# Substitutions in a minibinder against a CBS domain-containing protein

The target is a CBS domain-containing protein from Nitrospirota.

Target sequence: MVLVSSCMQKDLAWIGPNLPVSTAASIMRCRGVGSLVVMQDGRMIGIVTERDIVHKVIALHRIPEWTRVAAIMSRSVVSIASSRSLYEAADLMSRARIRHLPVEEADGVVGIFSARDLLRPLAIDDL

Starting binder sequence: SRAAKMKQLRKFGKAIRRLAKDDDDDEDDDEDFEKAFKSDDDLINYLLTKASPAVRAVAREMLQNQ

Structure prediction before any mutation:
Amino acid sequence: MVLVSSCMQKDLAWIGPNLPVSTAASIMRCRGVGSLVVMQDGRMIGIVTERDIVHKVIALHRIPEWTRVAAIMSRSVVSIASSRSLYEAADLMSRARIRHLPVEEADGVVGIFSARDLLRPLAIDDL
Amino acid sequence: SRAAKMKQLRKFGKAIRRLAKDDDDDEDDDEDFEKAFKSDDDLINYLLTKASPAVRAVAREMLQNQ
């Protein structure tokens, strides 16, 4: 069975809610990820994505350095257990119309699985 | 059964198509999916040979009834 844990980003990419969106964008670029879990006091409180930055900051002519992550993040976060199959993750993302799934284990969020992770071409011809 | 496997495989293929398109209109994606993959053999060939490595691994597992 192909599990979410086999394909997810295992080094959790995260940010605090009071940091600027420009810092979020820098982390996304440096880590090669399209989303960050928003963490406060050791708990996930939201998720912020590249799409959020484009649609809620850039398109609205807001200044990324002066816009806080909490101002644009999604607070109602759908997640999946790391022991679930990739089939279940794809079905959930499709039905919920989301592209980023925080991955949880007993001790909290351990990673993010995304549509990009699922669809990523790794064949040498694609490089 | 084979019929149950194919039903699940089509559901998976539709989910993958929706995620690949990254748009808000799932009904148009479903219509495009049904046009592109009218036969079970066309769907199987796509998912086993043309899709991403992760999708191919899932499709292979679903067809093996493991």
């Amino acid at each position: 069975m192909v599990l979410v844990s086999s394909c997810m980003q295992k080094d959790l990419a995260w940010i605090g809610p009071n940091l600027p969106v420009s810092t979020a964008a820098s982390i996304m670029r440096c880590r090669g990820v399209g989303s960050l879990v928003v963490m406060q006091d050791g708990r996930m409180i939201g998720i912020v994505t590249e799409r959020d930055i484009v649609h809620k900051v850039i398109a609205l002519h807001r200044i990324p350095e002066w816009t806080r992550v909490a101002a644009i993040m999604s607070r109602s976060v759908v997640s999946i257990a790391s022991s679930r199959s990739l089939y279940e993750a794809a079905d959930l993302m499709s039905r919920a119309r989301i592209r980023h799934l925080p991955v949880e284990e007993a001790d909290g969020v351990v990673g993010i699985f995304s549509a990009r992770d699922l669809l990523r071409p790794l064949a040498i011809d694609d490089l | 059964s084979r019929a149950a496997k194919m039903k699940q495989l089509r559901k998976f293929g539709k989910a993958i198509r929706r995620l690949a398109k990254d748009d808000d209109d799932d009904e148009d994606d479903d219509e495009d999916f049904e046009k592109a993959f009218k036969s079970d053999d066309d769907l199987i060939n796509y998912l086993l040979t043309k899709a991403s490595p992760a999708v191919r691994a899932v499709a292979r597992e679903m067809l093996q009834n493991q």

All structures and effects on binding described here are computed, and none has been tested by experiment.

## p.Val55Leu

With p.Val55Leu, in binder helix 4, predicted binding is much weaker. Val55 rests against target Leu118, whereas the leucine variant cannot be placed reliably on the target. Both side chains are hydrophobic, which suggests that the site needs valine's smaller size or branching. The starting sequence remains the working design.

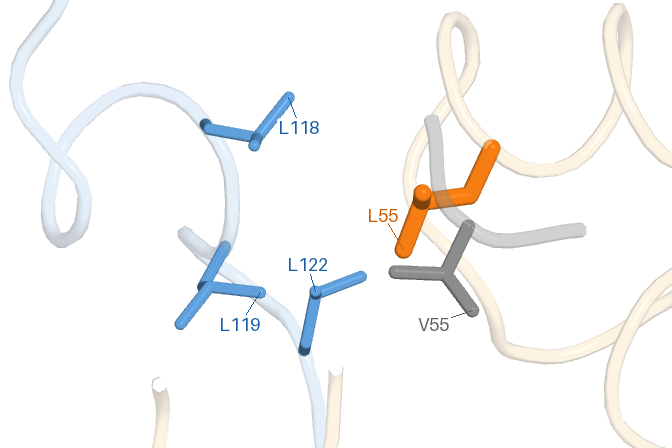
The p.Val55Leu substitution near target Leu118, Leu119 and Leu122, with the old side chain gray, the new one orange and target residues blue. Each close-up shows one of several predicted models, with close polar atoms joined by dashes; some don't hold up in repeat predictions, and the text doesn't count them.

## p.Leu19His

The helix 1 substitution p.Leu19His is predicted to weaken binding greatly and is dropped. Leu19 lies against target Ala90, Met93 and Ala115 and makes a backbone hydrogen bond to target Arg99. Histidine yields no dependable bound structure, probably because its polar ring suits this nonpolar patch poorly.

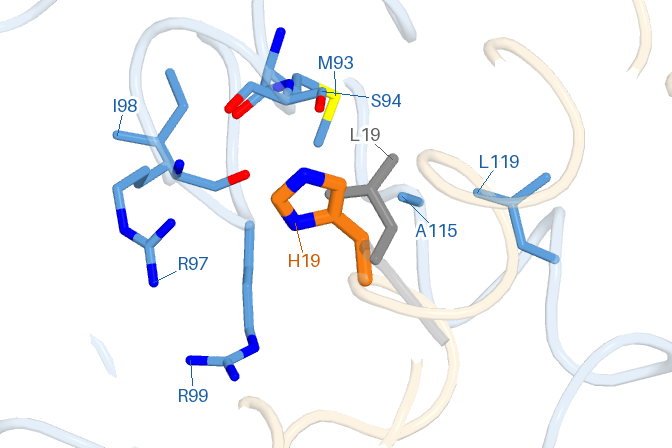
The p.Leu19His substitution among target residues including Met93, Arg99 and Ala115.

## p.Phe12Leu/p.Ser52Asp

Predicted affinity falls sharply with p.Phe12Leu/p.Ser52Asp, and neither change is kept. Phe12, in helix 1, contacts target Tyr87 and Ala90. The binder's loop residue Ser52 hydrogen-bonds to the backbone of target Leu118 and touches target Leu119. The variant's placement is uncertain, and the loss of either the aromatic ring or the hydroxyl donor could be responsible.

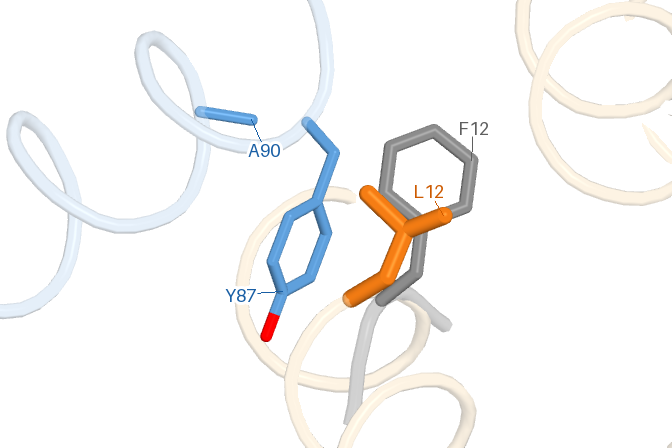
The p.Phe12Leu substitution beside target Tyr87 and Ala90.

## p.Phe12Lys

The p.Phe12Lys variant comes out far behind in the prediction and is set aside. A flexible, charged chain replaces the ring that meets target Tyr87 and Ala90, and no convincing complex emerges. Lysine presumably covers this surface poorly and is costly to remove from water.

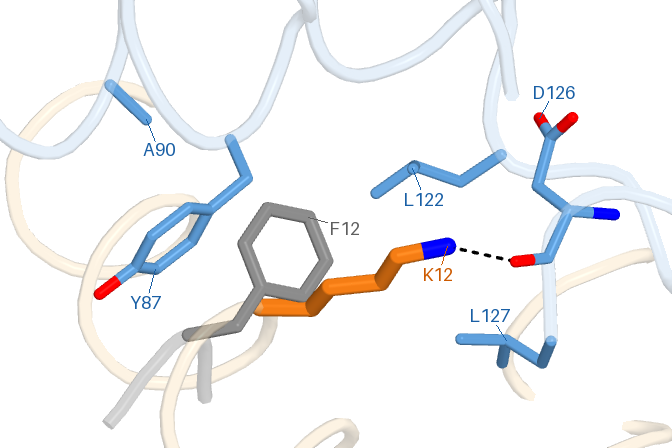
The p.Phe12Lys substitution with target residues including Tyr87, Ala90 and Asp126.

## p.Pro53Asp

Computed binding goes down with p.Pro53Asp, so proline stays. At the start of helix 4, Pro53 leans on target Leu122. A carboxylate is probably a poorer partner for leucine than the nonpolar ring, although the variant's structure is too uncertain to confirm this.

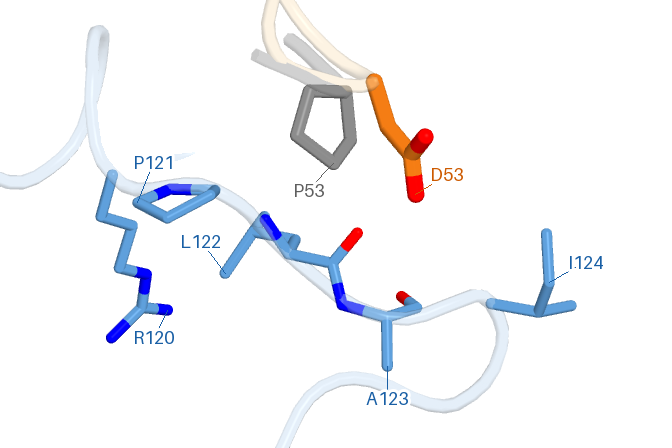
The p.Pro53Asp substitution beside target residues Arg120 to Ile124.

## p.Val58Ile

Further along helix 4, p.Val58Ile is predicted to weaken binding and is not retained. Val58 fits against target Val2 and Leu86, while the isoleucine variant has no well-defined binding mode. Only one methylene group is added, which hints at little spare room here.

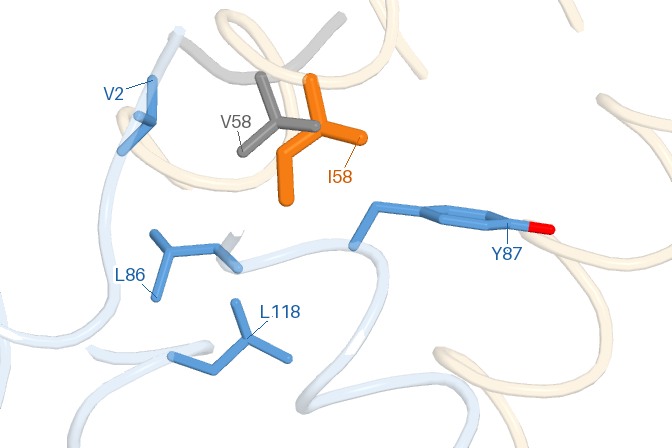
The p.Val58Ile substitution with target Val2, Leu86, Tyr87 and Leu118.

## p.Leu19Lys/p.Asp24Pro

For p.Leu19Lys/p.Asp24Pro, predicted binding is far weaker, and the working design stands. Lysine brings a charge to the position facing target Ala90, Met93 and Ala115. Proline restricts a binder loop where Asp24 only grazes target Arg97. The complex is not reliably modelled, and this variant alone cannot separate the two effects.

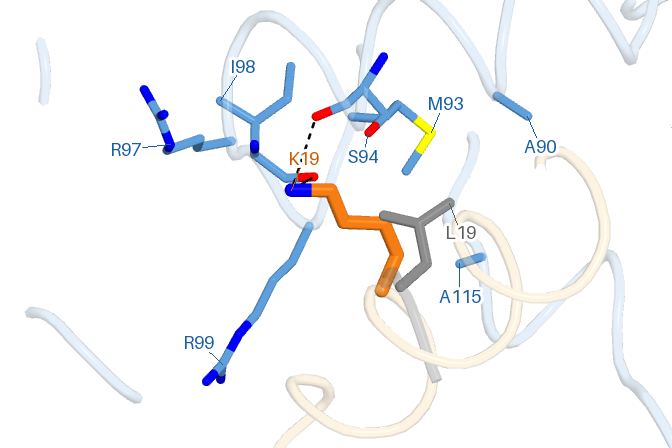
The p.Leu19Lys substitution of the double variant, near target Ala90, Met93 and Ala115.

## p.Leu19Lys

On its own, p.Leu19Lys also comes out far behind in the prediction and is discarded. The binder again lacks a trustworthy placement, so lysine is sufficient for a large loss without the proline. Together with the histidine result, this suggests that the patch around target Met93 needs a nonpolar partner.

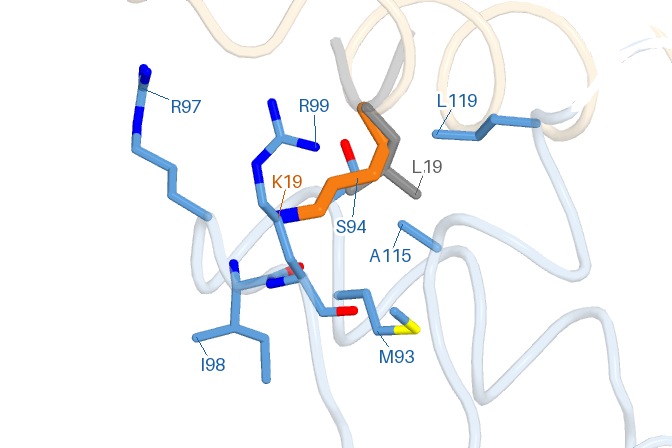
The single p.Leu19Lys substitution near target Met93, Arg99 and Ala115.

## p.Phe12Thr/p.Asp22Asn

Computed binding goes down steeply with p.Phe12Thr/p.Asp22Asn, which is not adopted. Threonine is probably too short to replace the ring against target Tyr87 and Ala90. In the binder loop, asparagine removes the charge behind Asp22's salt bridges to target Arg51 and Arg99. Either loss could matter, and the variant's own contacts are unresolved.

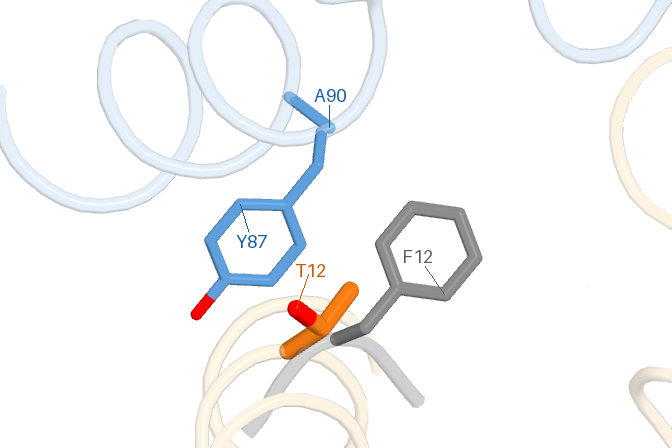
The p.Phe12Thr substitution, laid onto the working design's pose, beside target Tyr87 and Ala90.

## p.Ala54Leu

With p.Ala54Leu, in helix 4, predicted binding is stronger, and this variant becomes the working design. Alanine reaches only target Leu118, whereas leucine also meets target Cys7 and Leu86. The larger side chain appears to fill vacant hydrophobic space, outweighing the loss of a salt bridge between binder Asp26 and target Arg97.

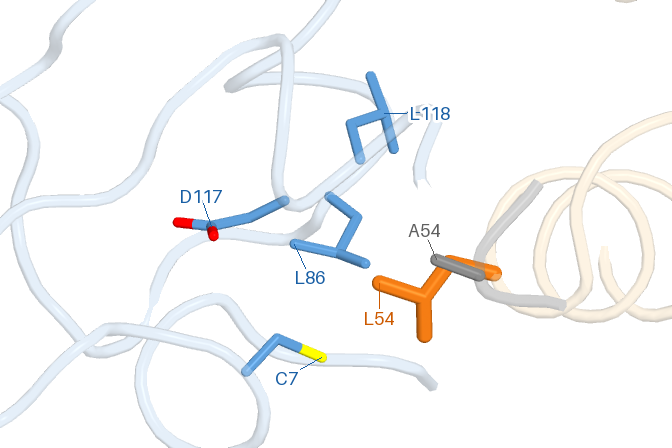
The p.Ala54Leu substitution with target Cys7, Leu86, Asp117 and Leu118.

## p.Ala15Gly/p.Leu54Phe

Predicted affinity falls greatly with p.Ala15Gly/p.Leu54Phe, so both changes are dropped. Binder Ala15 only brushes target Ala90, Asp91 and Ser94, while binder Leu54 nestles among target Cys7, Leu86 and Leu118. The variant finds no reliable orientation. Glycine may destabilize helix 1, or phenylalanine may overfill the leucine's site, but neither effect is isolated.

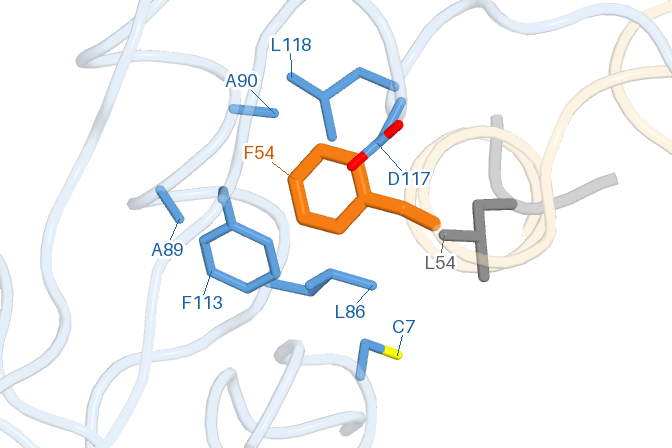
The p.Leu54Phe substitution among target residues including Cys7, Leu86, Phe113 and Leu118.

## p.Lys11His/p.Met62Ile

The p.Lys11His/p.Met62Ile variant comes out ahead in the prediction, and both substitutions join the working design. In helix 1, Lys11's salt bridge to target Asp91 gives way to a histidine hydrogen bond. In helix 4, isoleucine contacts target Tyr87, as methionine does. Both new side chains are less flexible and may cost less to immobilize, but the contacts do not clearly explain the gain or assign it to either.

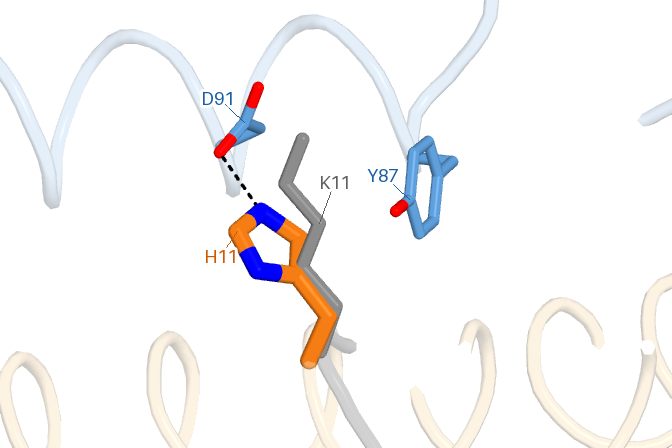
The p.Lys11His substitution beside target Tyr87 and Asp91.

## p.Ala15Ile

The helix 1 substitution p.Ala15Ile is predicted to strengthen binding and is carried forward. Alanine scarcely reaches target Ala90 and Ser94, whereas isoleucine sits against both and against target Asp91. Binder Phe12 loses its contact with target Ala90, but fuller coverage of this target helix seems to more than compensate.

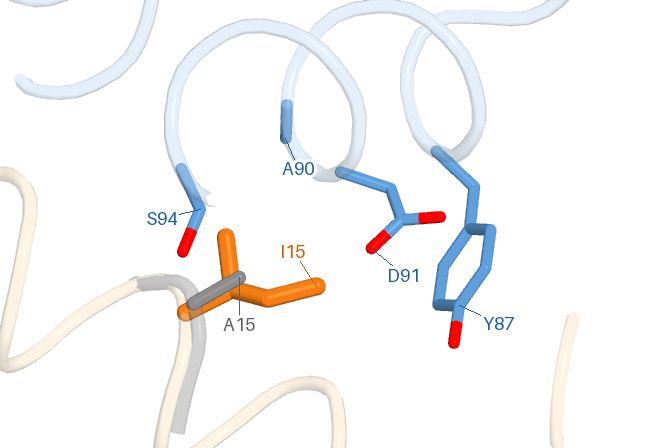
The p.Ala15Ile substitution facing target Tyr87, Ala90, Asp91 and Ser94.

## p.Ile15Ser

Predicted binding is about the same with p.Ile15Ser, and the working design keeps isoleucine. Serine makes only glancing contact with target Ala90, Asp91 and Ser94, while binder Phe12 regains target Ala90. That recovery may offset the lost packing. Alanine has similar contacts yet trails isoleucine, however, so bulk alone does not explain this position.

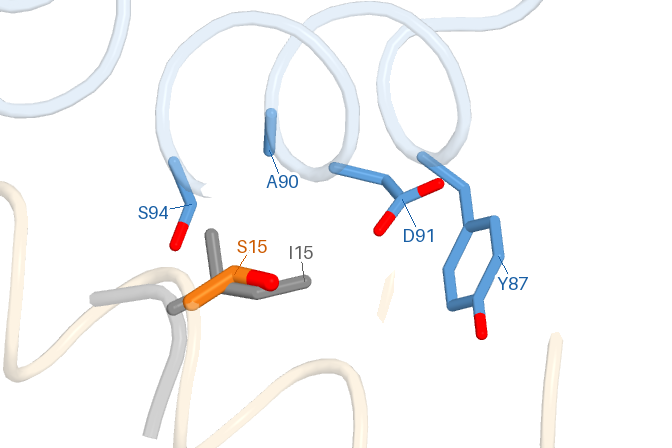
The p.Ile15Ser substitution facing target Tyr87, Ala90, Asp91 and Ser94.

## p.Asp26Asn

The loop substitution p.Asp26Asn leaves computed binding essentially unchanged and is not taken up. Neither aspartate nor asparagine holds a persistent target contact in this background, which probably explains why the charge is dispensable.

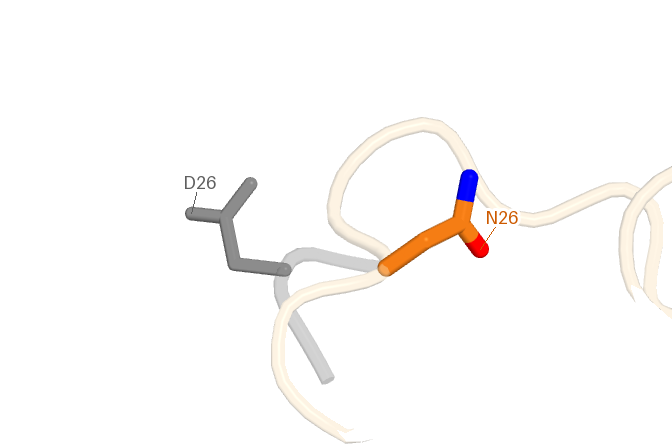
The p.Asp26Asn substitution, with no target residue close enough to be drawn.

## p.Glu61Phe

With p.Glu61Phe, in helix 4, predicted affinity holds roughly level, so glutamate stays. Glu61 touches target Met1 and Val2 and hydrogen-bonds to the latter's backbone. Phenylalanine retains only the methionine contact, where its broad nonpolar face may make up for the lost bond.

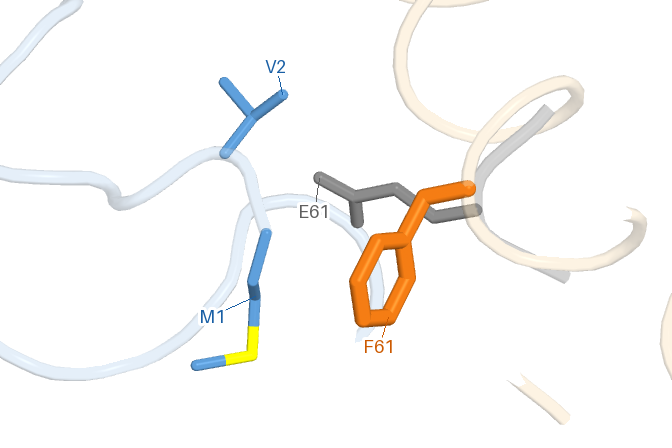
The p.Glu61Phe substitution beside target Met1 and Val2.

## p.Ile16Val

The p.Ile16Val variant comes out about even in the prediction and is not kept. Shortening this helix 1 side chain leaves it almost out of reach of target Leu119, while binder Arg18 gains a hydrogen bond to target Ser94. The two changes may cancel.

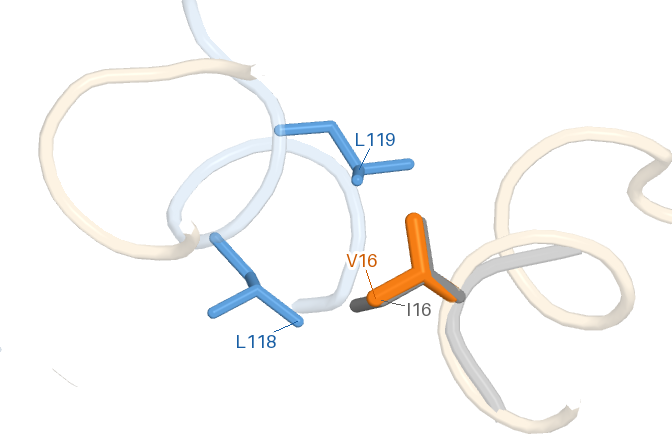
The p.Ile16Val substitution near target Leu118 and Leu119.

## p.Arg18Lys

Computed binding hardly moves with p.Arg18Lys, in helix 1, and arginine is retained. Arg18 lies against target Ser94, whereas lysine hydrogen-bonds to that residue's backbone. Both put a positive charge near target Arg97, so any repulsion probably persists.

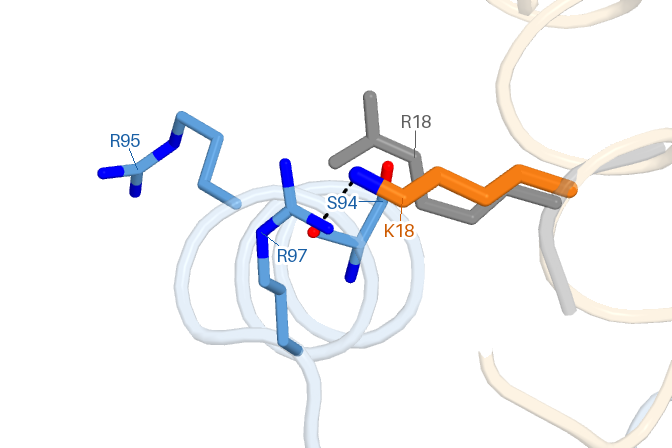
The p.Arg18Lys substitution with target Ser94, Arg95 and Arg97.

## The final design: p.Lys11His/p.Ala15Ile/p.Ala54Leu/p.Met62Ile

The best design overall carries p.Lys11His/p.Ala15Ile/p.Ala54Leu/p.Met62Ile. Its predicted binding is much stronger than that of the starting sequence, and its interface is modelled with confidence.

Final binder sequence: SRAAKMKQLRHFGKIIRRLAKDDDDDEDDDEDFEKAFKSDDDLINYLLTKASPLVRAVAREILQNQ

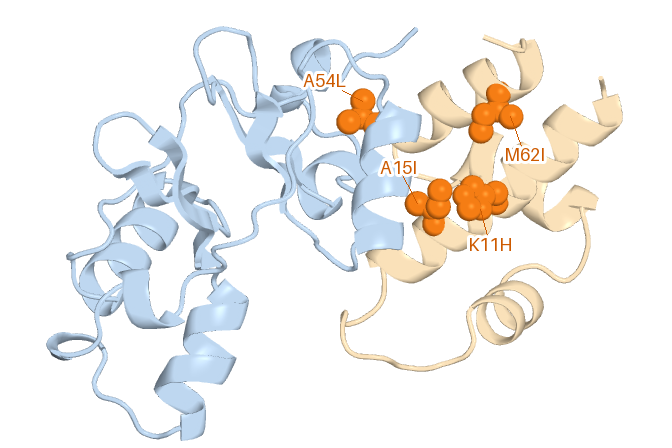
The final complex, with the target pale blue, the binder pale orange and the side chains that differ from the start as orange spheres.

The predictions favor a closely fitted hydrophobic face built from two binder helices. In helix 1, they favor an aromatic ring at position 12 against target Tyr87 and leucine at position 19 against target Ala90, Met93 and Ala115. In helix 4, Leu54 reaches target Cys7, Leu86, Phe113 and Leu118 in the final model, supported by the binder's compact Pro53, Val55 and Val58. Isoleucine is preferred to alanine at binder position 15, although serine does about as well as isoleucine.

Polar contacts surround this core. Binder Ser52 hydrogen-bonds to the backbone of target Leu118, and binder Asp24 forms a salt bridge with target Arg51, although neither is tested alone. Binder His11 and Ile62, facing target Asp91 and Tyr87 respectively, are favored as a pair. Binder positions 16, 18, 26 and 61 each tolerate the one alternative tried.

The predictions argue against lysine at binder position 12, lysine or histidine at 19, aspartate at 53, and even modest enlargement of the valines at 55 and 58. Phenylalanine at 54 combined with glycine at 15 is also disfavored. Added bulk is favored where a small residue appears to leave target surface within reach, and disfavored where the fit already seems close.